# An antibody against the strands and loops of a cupin

The surface this antibody covers is a patch of β-strands and adjoining loops on a cupin protein, where charged side chains lie close to hydrophobic ones.

Target sequence: MKIYDLMNLDAEGYESRNVNVFFQNDLFKVRVIVLEAGQKIPKCQMDSFVMFYVVKGEVLLSKNDEISVLKENQAFITEPALLSMETDLGARLMGIQVKTRE

Starting antibody variable domains: VH: EVQLVESGGGLVQPGGSLRLSCVASGLTITIYIFSWVRQAPGKGLEWVSAITMHDGSTYYSDSVKGRFTISRDSSMNTLYLQMDSLRVEDTAVYFCARHHFTDLVTNPGKLRPIVYWGQGTLVTVSS VL: QSVVTQPPSVSAAPGQKVTISCSGGSFNVGGNDVSWYQQLPGTAPKLLIYDDNKRPSGIPDRFSGSKSGTSATLDITGLQTGDEADYYCGTQEGSVPIYVFGGGTKLTVL

Predicted complex (target, then binder):
Amino acid sequence: MKIYDLMNLDAEGYESRNVNVFFQNDLFKVRVIVLEAGQKIPKCQMDSFVMFYVVKGEVLLSKNDEISVLKENQAFITEPALLSMETDLGARLMGIQVKTRE
Amino acid sequence: EVQLVESGGGLVQPGGSLRLSCVASGLTITIYIFSWVRQAPGKGLEWVSAITMHDGSTYYSDSVKGRFTISRDSSMNTLYLQMDSLRVEDTAVYFCARHHFTDLVTNPGKLRPIVYWGQGTLVTVSS
Amino acid sequence: QSVVTQPPSVSAAPGQKVTISCSGGSFNVGGNDVSWYQQLPGTAPKLLIYDDNKRPSGIPDRFSGSKSGTSATLDITGLQTGDEADYYCGTQEGSVPIYVFGGGTKLTVL
């Protein structure tokens, strides 16, 4: 049984996000996302179901141009959508991408 | 990158008027709360006024109420401070400031910290 | 009139610790989240601490905040000469978008 400490997992900044994947199988992928204060993730059409859980900090999240704040210990779960994210203060998140079939 | 740029400062006589502008770049202002904050030479920070960009609600410190008017032009991504009946004690550097986003559904009326500041514009009120 | 009070100055040697207090009332410091701002000479203020005790990314952990009742505190450990600045607490007054700053504290690193 492996337990992941989300606060203390080694993680690179968002530019190197693929190295932050700490679990993956045929169904879903899990990674840490680290954003510095003032950083933005540009709009991207996601082809999978997505969950974000905020470990630390907070983000301003956009889903199909609808804006909401996701705070520490809150989660957001969505079907495939146009997503973007920014943070004034910095944030650390867990992201889960779940395949829509197979 | 988010930038706030103030303009319109200058020298004016007591009783005069001046209009400050703040142009925002790197963001659309329509979802935020903005403040004007001033700092007299050698003194501390003083909050002056705020505007909620979404609905245009305005708020003022007692020291400027009735003399100053905060407003917006969202099509120009700009906010303003109209200063009338100026006094010597209004002499200060005036900063445009953006507060952190407030989710009005879950936190109506909450005012979060200031996360972006302009570099300020100097207003001098002197005979 | 709502007044939020800070000591006008504090000083300490490099490597030491300073504590800056922020005293208010139940409708400002006591009832709302407190933030701390650093203003280096000749510059605009910068956010150091939000929601009483949280740091934006990029702020080193030698800066810490706390609050008890109507009093908030900024602690700075491992003082560096670059920490020499004015420090302000700030918070909401009441339940509408009205803001208030403390009087400010000048930190001198000797």

Residues are numbered sequentially along each chain, rather than by an antibody convention. Every structure and outcome here is computed, and none has been confirmed by experiment.

At the start, the heavy-chain CDR-H3 loop meets target Glu58, Leu60, Val69, Asp88 and Leu89, while CDR-H1 reaches Lys40 and Ile67. The light chain, mainly through CDR-L2, meets target Glu36, Ala37, Glu72 and Leu89. Each candidate is built on the running best and compared with it.

## Candidate 1

Problem: If the starting design acquires heavy-chain Asp103Gly/light-chain Ser57Asp, which way does predicted binding move?

Solution: Sharply downward, most likely. Light-chain Ser57 normally hydrogen-bonds to target Glu36 and the backbones of Ala37 and Leu89, so aspartate would put a negative charge beside a glutamate. Heavy-chain Asp103 has no stable contact, but glycine could loosen CDR-H3. The candidate cannot be placed reliably on the target, so both explanations are conjecture.

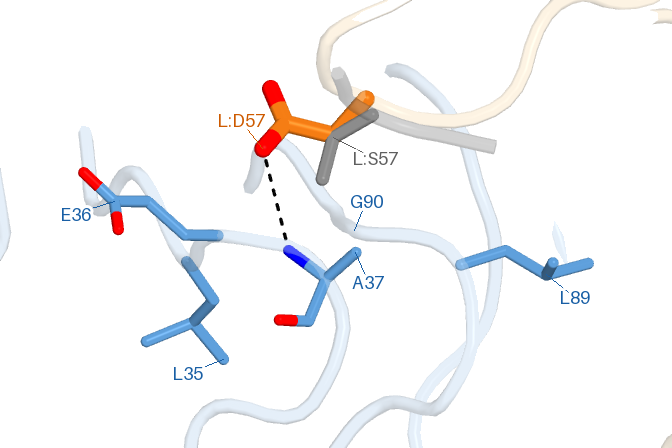
Light-chain Ser57Asp near target Glu36, Ala37 and Leu89, with the old side chain gray, the new one orange and target residues blue. Throughout, dashed lines are the polar contacts of just the one model drawn; the description keeps to bonds found in a majority of the models.

## Candidate 2

Problem: Does heavy-chain Asn107Gly/Lys110Glu raise, lower or preserve predicted binding?

Solution: It lowers it greatly, leaving no trustworthy model of the complex. In CDR-H3, Asn107 only grazes target Lys71, and Lys110 has no lasting partner. The contacts do not explain the loss, though added flexibility or reversed charge might disturb the loop.

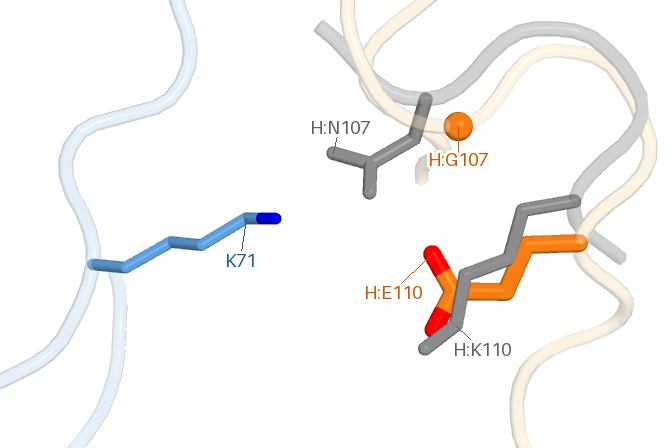
Heavy-chain Asn107Gly/Lys110Glu with target Lys71.

## Candidate 3

Problem: Is heavy-chain Gly26Arg/Arg98Gln predicted to bind worse than the running best?

Solution: No, they are comparable. In CDR-H3, Gln98 gives up arginine's salt bridge to target Asp88. In CDR-H1, Arg26 trades glycine's backbone hydrogen bond to target Lys40 for salt bridges to Glu86 and Asp88. One positive charge may be standing in for the other. The starting design stays.

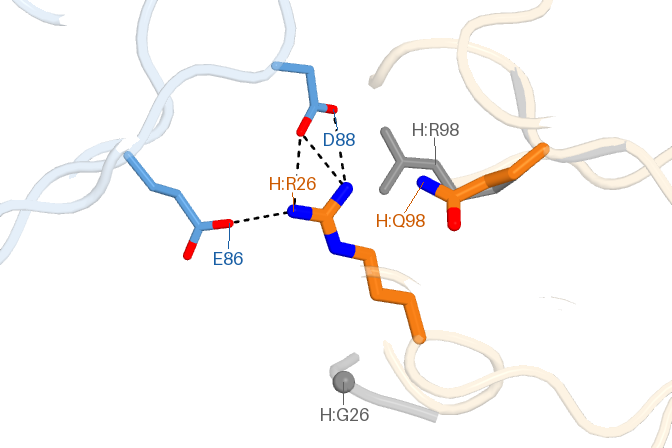
Heavy-chain Gly26Arg/Arg98Gln by target Glu86 and Asp88, with the old binder laid onto the new pose.

## Candidate 4

Problem: What is the expected binding outcome of heavy-chain Arg98Leu/Val115Met?

Solution: Probably much diminished binding. Both original CDR-H3 residues meet target Asp88, Arg98 through a salt bridge and Val115 by resting against it. Leucine offers no charge, and the longer methionine may crowd the site, but the new binding arrangement is too uncertain to confirm either effect.

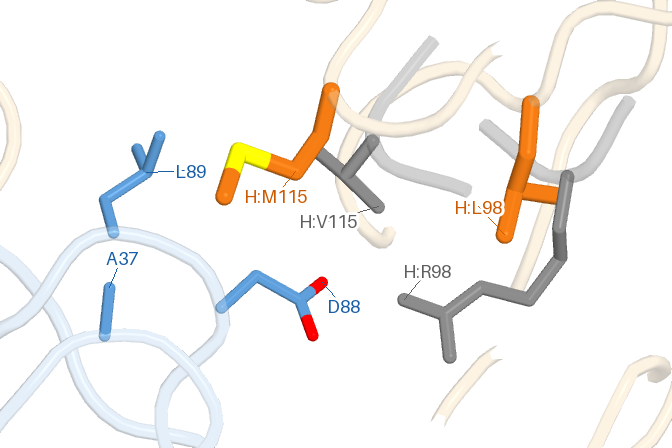
Heavy-chain Arg98Leu/Val115Met near target Ala37, Asp88 and Leu89.

## Candidate 5

Problem: Is predicted binding gained or reduced with heavy-chain Tyr116Arg/light-chain Lys54Thr?

Solution: Reduced. Heavy-chain Arg116, at the end of CDR-H3, only brushes target Gly38 and Asp88, as tyrosine does, and now Ala37 too. Light-chain Thr54 loses lysine's salt bridge to target Glu72. A charge pair disappears without replacement, which plausibly accounts for the decline.

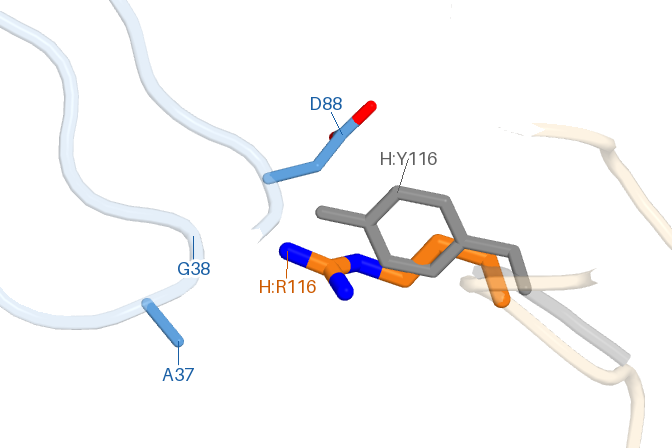
Heavy-chain Tyr116Arg near target Ala37, Gly38 and Asp88.

## Candidate 6

Problem: Does heavy-chain His100Thr/Thr102Val strengthen the modelled hold on the target?

Solution: Yes, it does. In CDR-H3, His100 lies against target Glu58, Asp88 and Leu89, hydrogen-bonding to both acids. Thr100 keeps only the hydrogen bond and close contact with Asp88. Val102 gains a faint touch on target Val69, and heavy-chain Val115 now reaches Leu89. The smaller threonine may let the loop settle more comfortably, though the two substitutions cannot be separated here. Both are carried forward in the new running best.

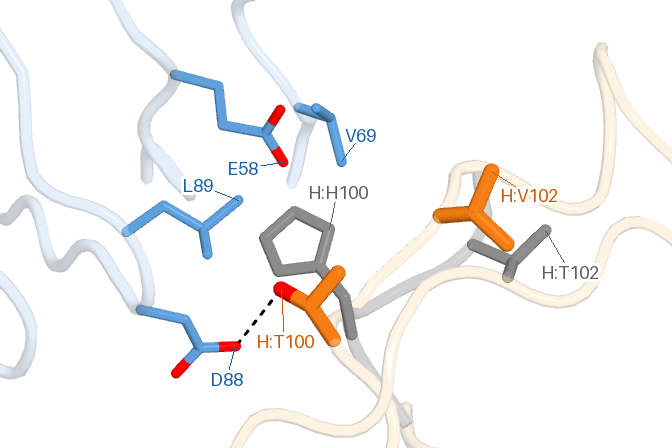
Heavy-chain His100Thr/Thr102Val with target Glu58, Val69, Asp88 and Leu89.

## Candidate 7

Problem: Suppose the running best acquires heavy-chain Arg112Leu/Tyr116His. Where does predicted binding go?

Solution: Downward, most likely. Leu112 in CDR-H3 cannot replace arginine's salt bridge to target Glu58, while His116, like tyrosine, makes only marginal contact. The bridge from light-chain Lys54 to target Glu72 also goes. Leaving two acids unpaired is a likely cost.

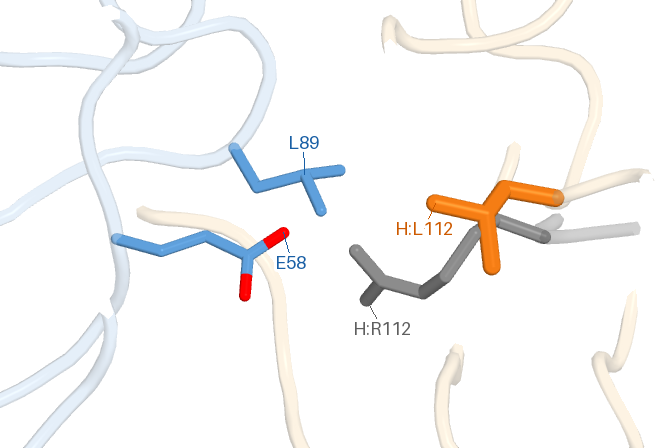
Heavy-chain Arg112Leu near target Glu58 and Leu89.

## Candidate 8

Problem: Indicate whether heavy-chain Thr28Ile/Gly109Asn is expected to raise, lower or preserve binding.

Solution: It should roughly preserve it. Neither position 28 in CDR-H1 nor 109 in CDR-H3 engages the target consistently, before or after. A salt bridge appears between heavy-chain Asp103 and target Lys71 without evident benefit, and the running best stays.

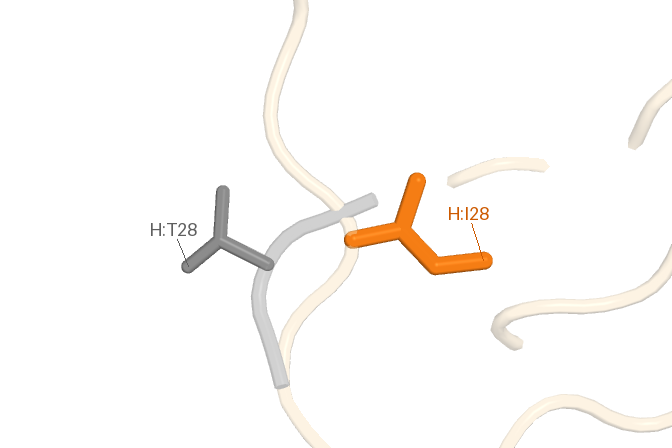
Heavy-chain Thr28Ile, with no target residue close enough to draw.

## Candidate 9

Problem: Is heavy-chain Thr30Ser/Phe101Tyr a weaker predicted binder than the running best?

Solution: No, it is a better one. Position 30 in CDR-H1 has no stable target contact either way. Tyr101 keeps phenylalanine's contacts with target Leu60 and Val69 and adds Ile67, although heavy-chain Val115 slips off Leu89. Fuller coverage of this hydrophobic strand surface is a plausible cause, but Ser30 may contribute indirectly. Both substitutions join the running best.

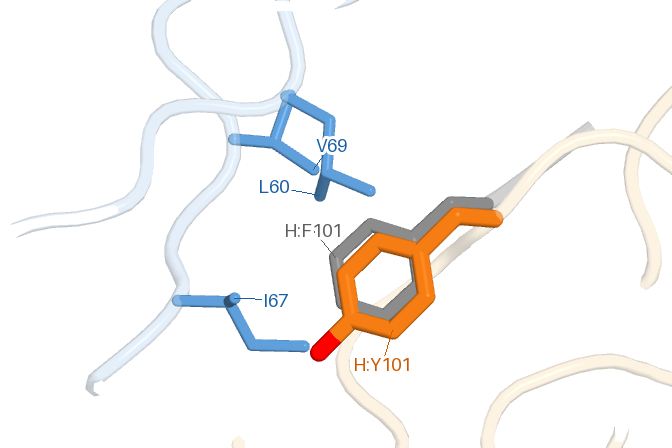
Heavy-chain Phe101Tyr with target Leu60, Ile67 and Val69.

## Candidate 10

Problem: What binding outcome should we expect from heavy-chain Ile31Val/Arg98Gln?

Solution: Probably diminished binding. The shorter Val31 in CDR-H1 touches target Leu60 instead of Ile67, and Gln98 loses the Asp88 salt bridge. Heavy-chain Tyr101 leaves Ile67 for Glu58 and Val59, and Gly26 loses its bond to target Lys40. Unlike in candidate 3, no new arginine covers Asp88, which may explain the different result, as may the uncovered Ile67.

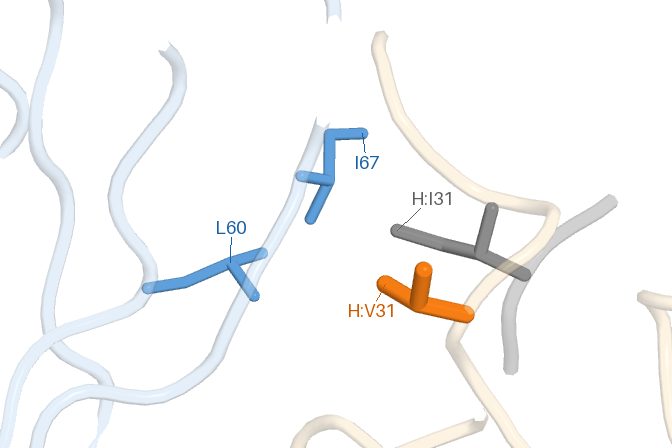
Heavy-chain Ile31Val with target Leu60 and Ile67.

## Candidate 11

Problem: Does heavy-chain Thr100His/Val102Thr gain or lose predicted binding?

Solution: It loses a great deal. His100 recovers its hydrogen bond to target Glu58 and its contact with Leu89, while position 102 has no persistent partner with either residue. This reverses candidate 6 and agrees with it: histidine touches more of the target, yet the Thr100/Val102 pair is favored.

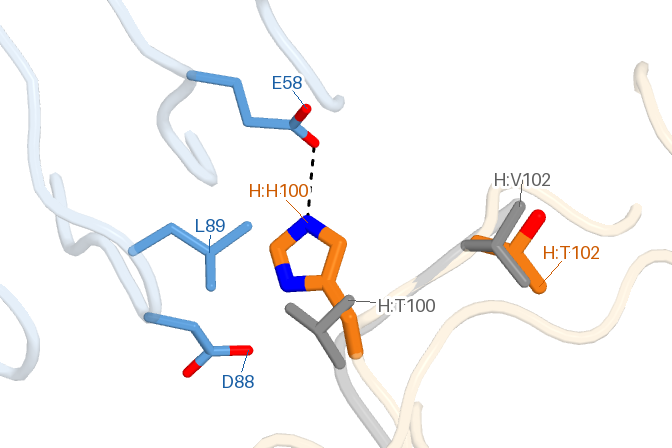
Heavy-chain Thr100His/Val102Thr near target Glu58, Asp88 and Leu89.

## Candidate 12

Problem: Is heavy-chain Tyr101Phe/Val105Lys expected to tighten the antibody's hold?

Solution: No, predicted binding weakens. Phe101 keeps target Leu60 and Val69 but exchanges Ile67 for Val59 and Asp88. Position 105, also in CDR-H3, makes no stable contact before or after. The result fits a preference for tyrosine reaching Ile67, although the new lysine could affect the loop.

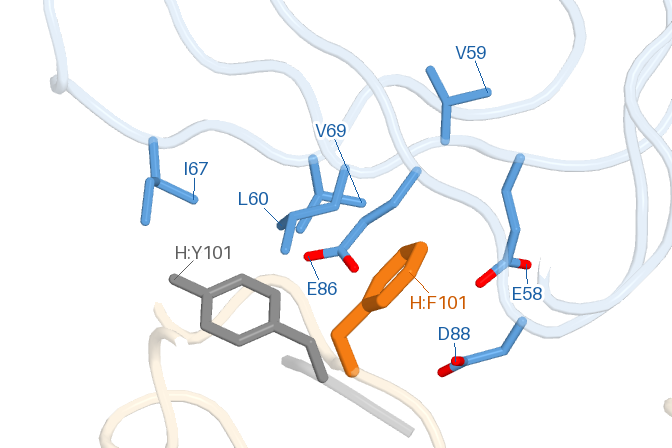
Heavy-chain Tyr101Phe with target Val59, Leu60, Ile67, Val69 and Asp88.

## Candidate 13

Problem: If the running best takes on heavy-chain Thr100His/light-chain Val29Ile, which way would modelled binding move?

Solution: Steeply downward. Heavy-chain His100 again spreads from target Asp88 to Glu58 and Leu89, and light-chain Lys54 loses its bridge to Glu72. Light-chain position 29, in CDR-L1, stays clear of the target. Heavy-chain Val102 is retained this time, so suspicion falls on histidine, whose ring may be too bulky here.

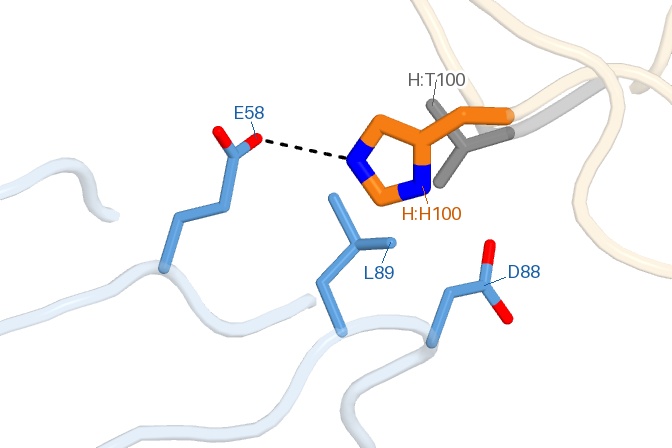
Heavy-chain Thr100His with target Glu58, Asp88 and Leu89.

## Candidate 14

Problem: Does light-chain Tyr50Ile/Ser57Phe raise, lower or maintain computed binding?

Solution: It lowers it. Framework position 50 still rests against target Leu89. Phe57 keeps the backbone bond to Leu89 and lies along target Lys56 and Gly90 to Arg92, but loses serine's hydrogen bonds to Glu36 and Ala37. Light-chain Lys54 also leaves target Glu72, and heavy-chain Tyr101 leaves Ile67. The ring's broader contact apparently fails to offset these losses.

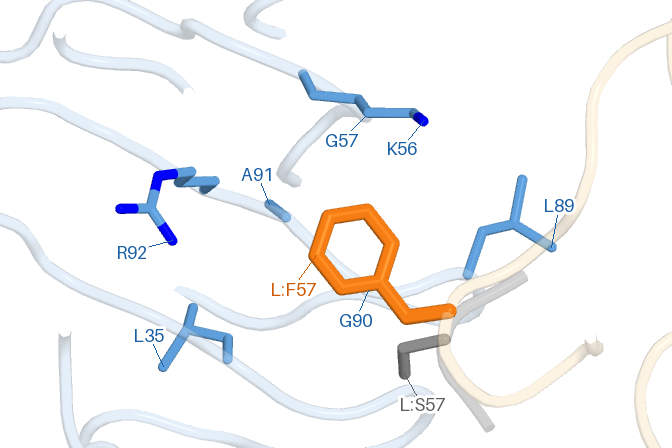
Light-chain Ser57Phe near target Lys56, Leu89, Gly90, Ala91 and Arg92.

## Candidate 15

Problem: Is heavy-chain Tyr101Val/light-chain Pro56His predicted to be worse than the running best?

Solution: Yes, far worse. Heavy-chain Val101 reaches only target Val69, abandoning Leu60 and Ile67. Hydrogen bonds from heavy-chain Gly26 and Tyr32 to target Lys40 and Glu86 vanish too. Light-chain His56 still touches Leu89 but lacks proline's rigidity. Valine seems too small for the hydrophobic patch, though either substitution may contribute.

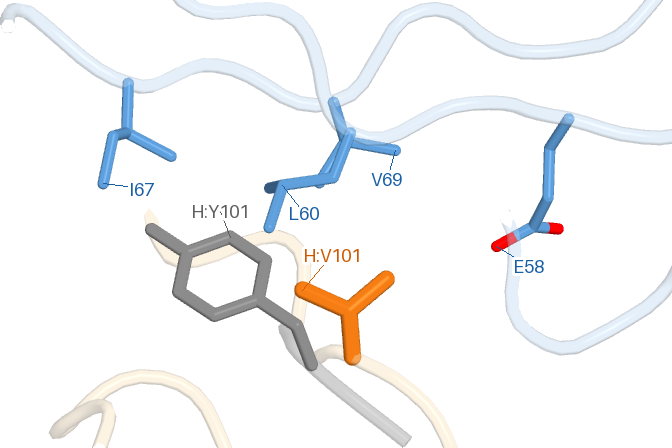
Heavy-chain Tyr101Val near target Leu60, Ile67 and Val69.

## Candidate 16

Problem: What is the predicted binding outcome of light-chain Tyr50Trp/Ser57Gln?

Solution: Probably greatly diminished binding. Trp50 keeps target Leu89 and extends to Glu58. Gln57 touches target Glu36 and Gly90 and retains the backbone bond to Leu89, yet loses the hydrogen bonds to Glu36 and Ala37. Polarity alone seems not to replace serine's short reach, and tryptophan's bulk may add strain.

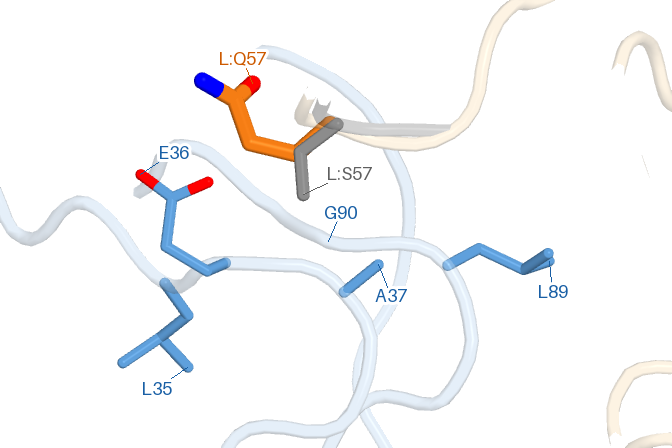
Light-chain Ser57Gln near target Glu36, Ala37, Leu89 and Gly90.

## Candidate 17

Problem: Is modelled binding gained or reduced with heavy-chain Thr100His/Tyr101Phe?

Solution: Reduced, by a wide margin. His100 presses against target Glu58, Asp88 and Leu89 but loses threonine's hydrogen bond. Phe101 leaves Ile67 and spreads toward Glu58 and Asp88, bonding to the latter through its backbone. As in candidates 11 and 13, histidine accompanies a large decline, suggesting that fit matters more than breadth of contact.

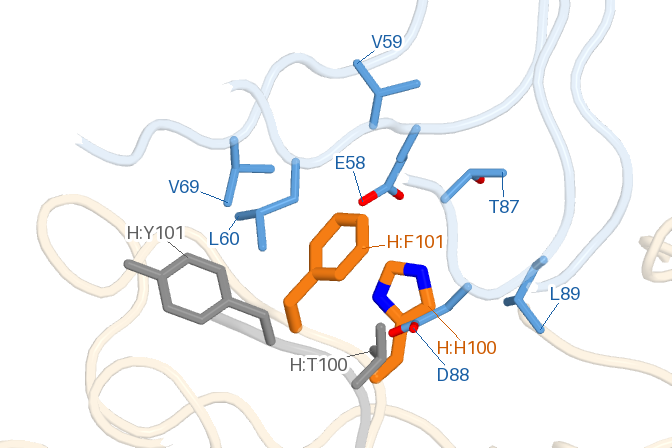
Heavy-chain Thr100His/Tyr101Phe with target Glu58, Leu60, Val69, Asp88 and Leu89.

## Candidate 18

Problem: Does heavy-chain Tyr116Lys/light-chain Ser57Tyr strengthen the predicted hold on the target?

Solution: No, it weakens it. Heavy-chain Lys116 loses tyrosine's faint contacts with target Gly38 and Asp88. Light-chain Tyr57 lies against target Val34, Glu36 and Gly90 and keeps the Leu89 backbone bond, but the hydrogen bonds to Glu36 and Ala37 go, along with the Glu72 salt bridge. Again a larger residue seems a poor substitute for serine.

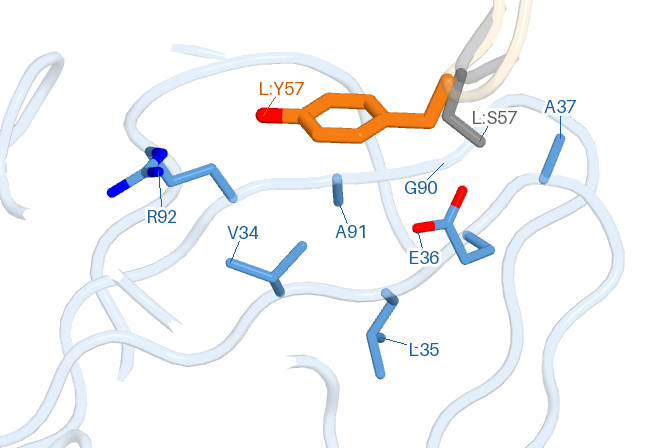
Light-chain Ser57Tyr near target Val34, Glu36, Ala37 and Gly90.

## What this target wants from a binder

The overall best is candidate 9, carrying heavy-chain Thr30Ser/His100Thr/Phe101Tyr/Thr102Val. Its interface is modelled with confidence, and its predicted binding is far better than that of the start.

Final sequences: VH: EVQLVESGGGLVQPGGSLRLSCVASGLTISIYIFSWVRQAPGKGLEWVSAITMHDGSTYYSDSVKGRFTISRDSSMNTLYLQMDSLRVEDTAVYFCARHTYVDLVTNPGKLRPIVYWGQGTLVTVSS VL: QSVVTQPPSVSAAPGQKVTISCSGGSFNVGGNDVSWYQQLPGTAPKLLIYDDNKRPSGIPDRFSGSKSGTSATLDITGLQTGDEADYYCGTQEGSVPIYVFGGGTKLTVL

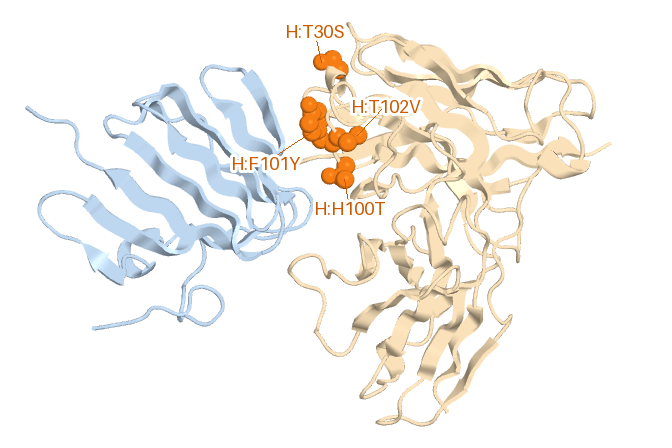
The whole final complex, with the target pale blue, the binder pale orange and side chains that differ from the start shown as orange spheres.

Because the substitutions come in pairs, the lessons for single positions are inferences. On the heavy chain, the predictions favor a small hydrogen-bonding threonine at 100, facing target Asp88, and a large aromatic tyrosine at 101, spanning Leu60, Ile67 and Val69 with help from Ile31.

They also favor positive partners for the target's acids: heavy-chain Arg98 for Asp88, heavy-chain Arg112 for Glu58 and light-chain Lys54 for Glu72. On the light chain, they favor keeping Tyr50 and Pro56 against target Leu89, with a compact serine at 57 bonding to Glu36 and Ala37.

The predictions argue against histidine at heavy-chain 100, a small side chain at heavy-chain 101, a bulky or acidic residue at light-chain 57, and removing a salt bridge without replacing it.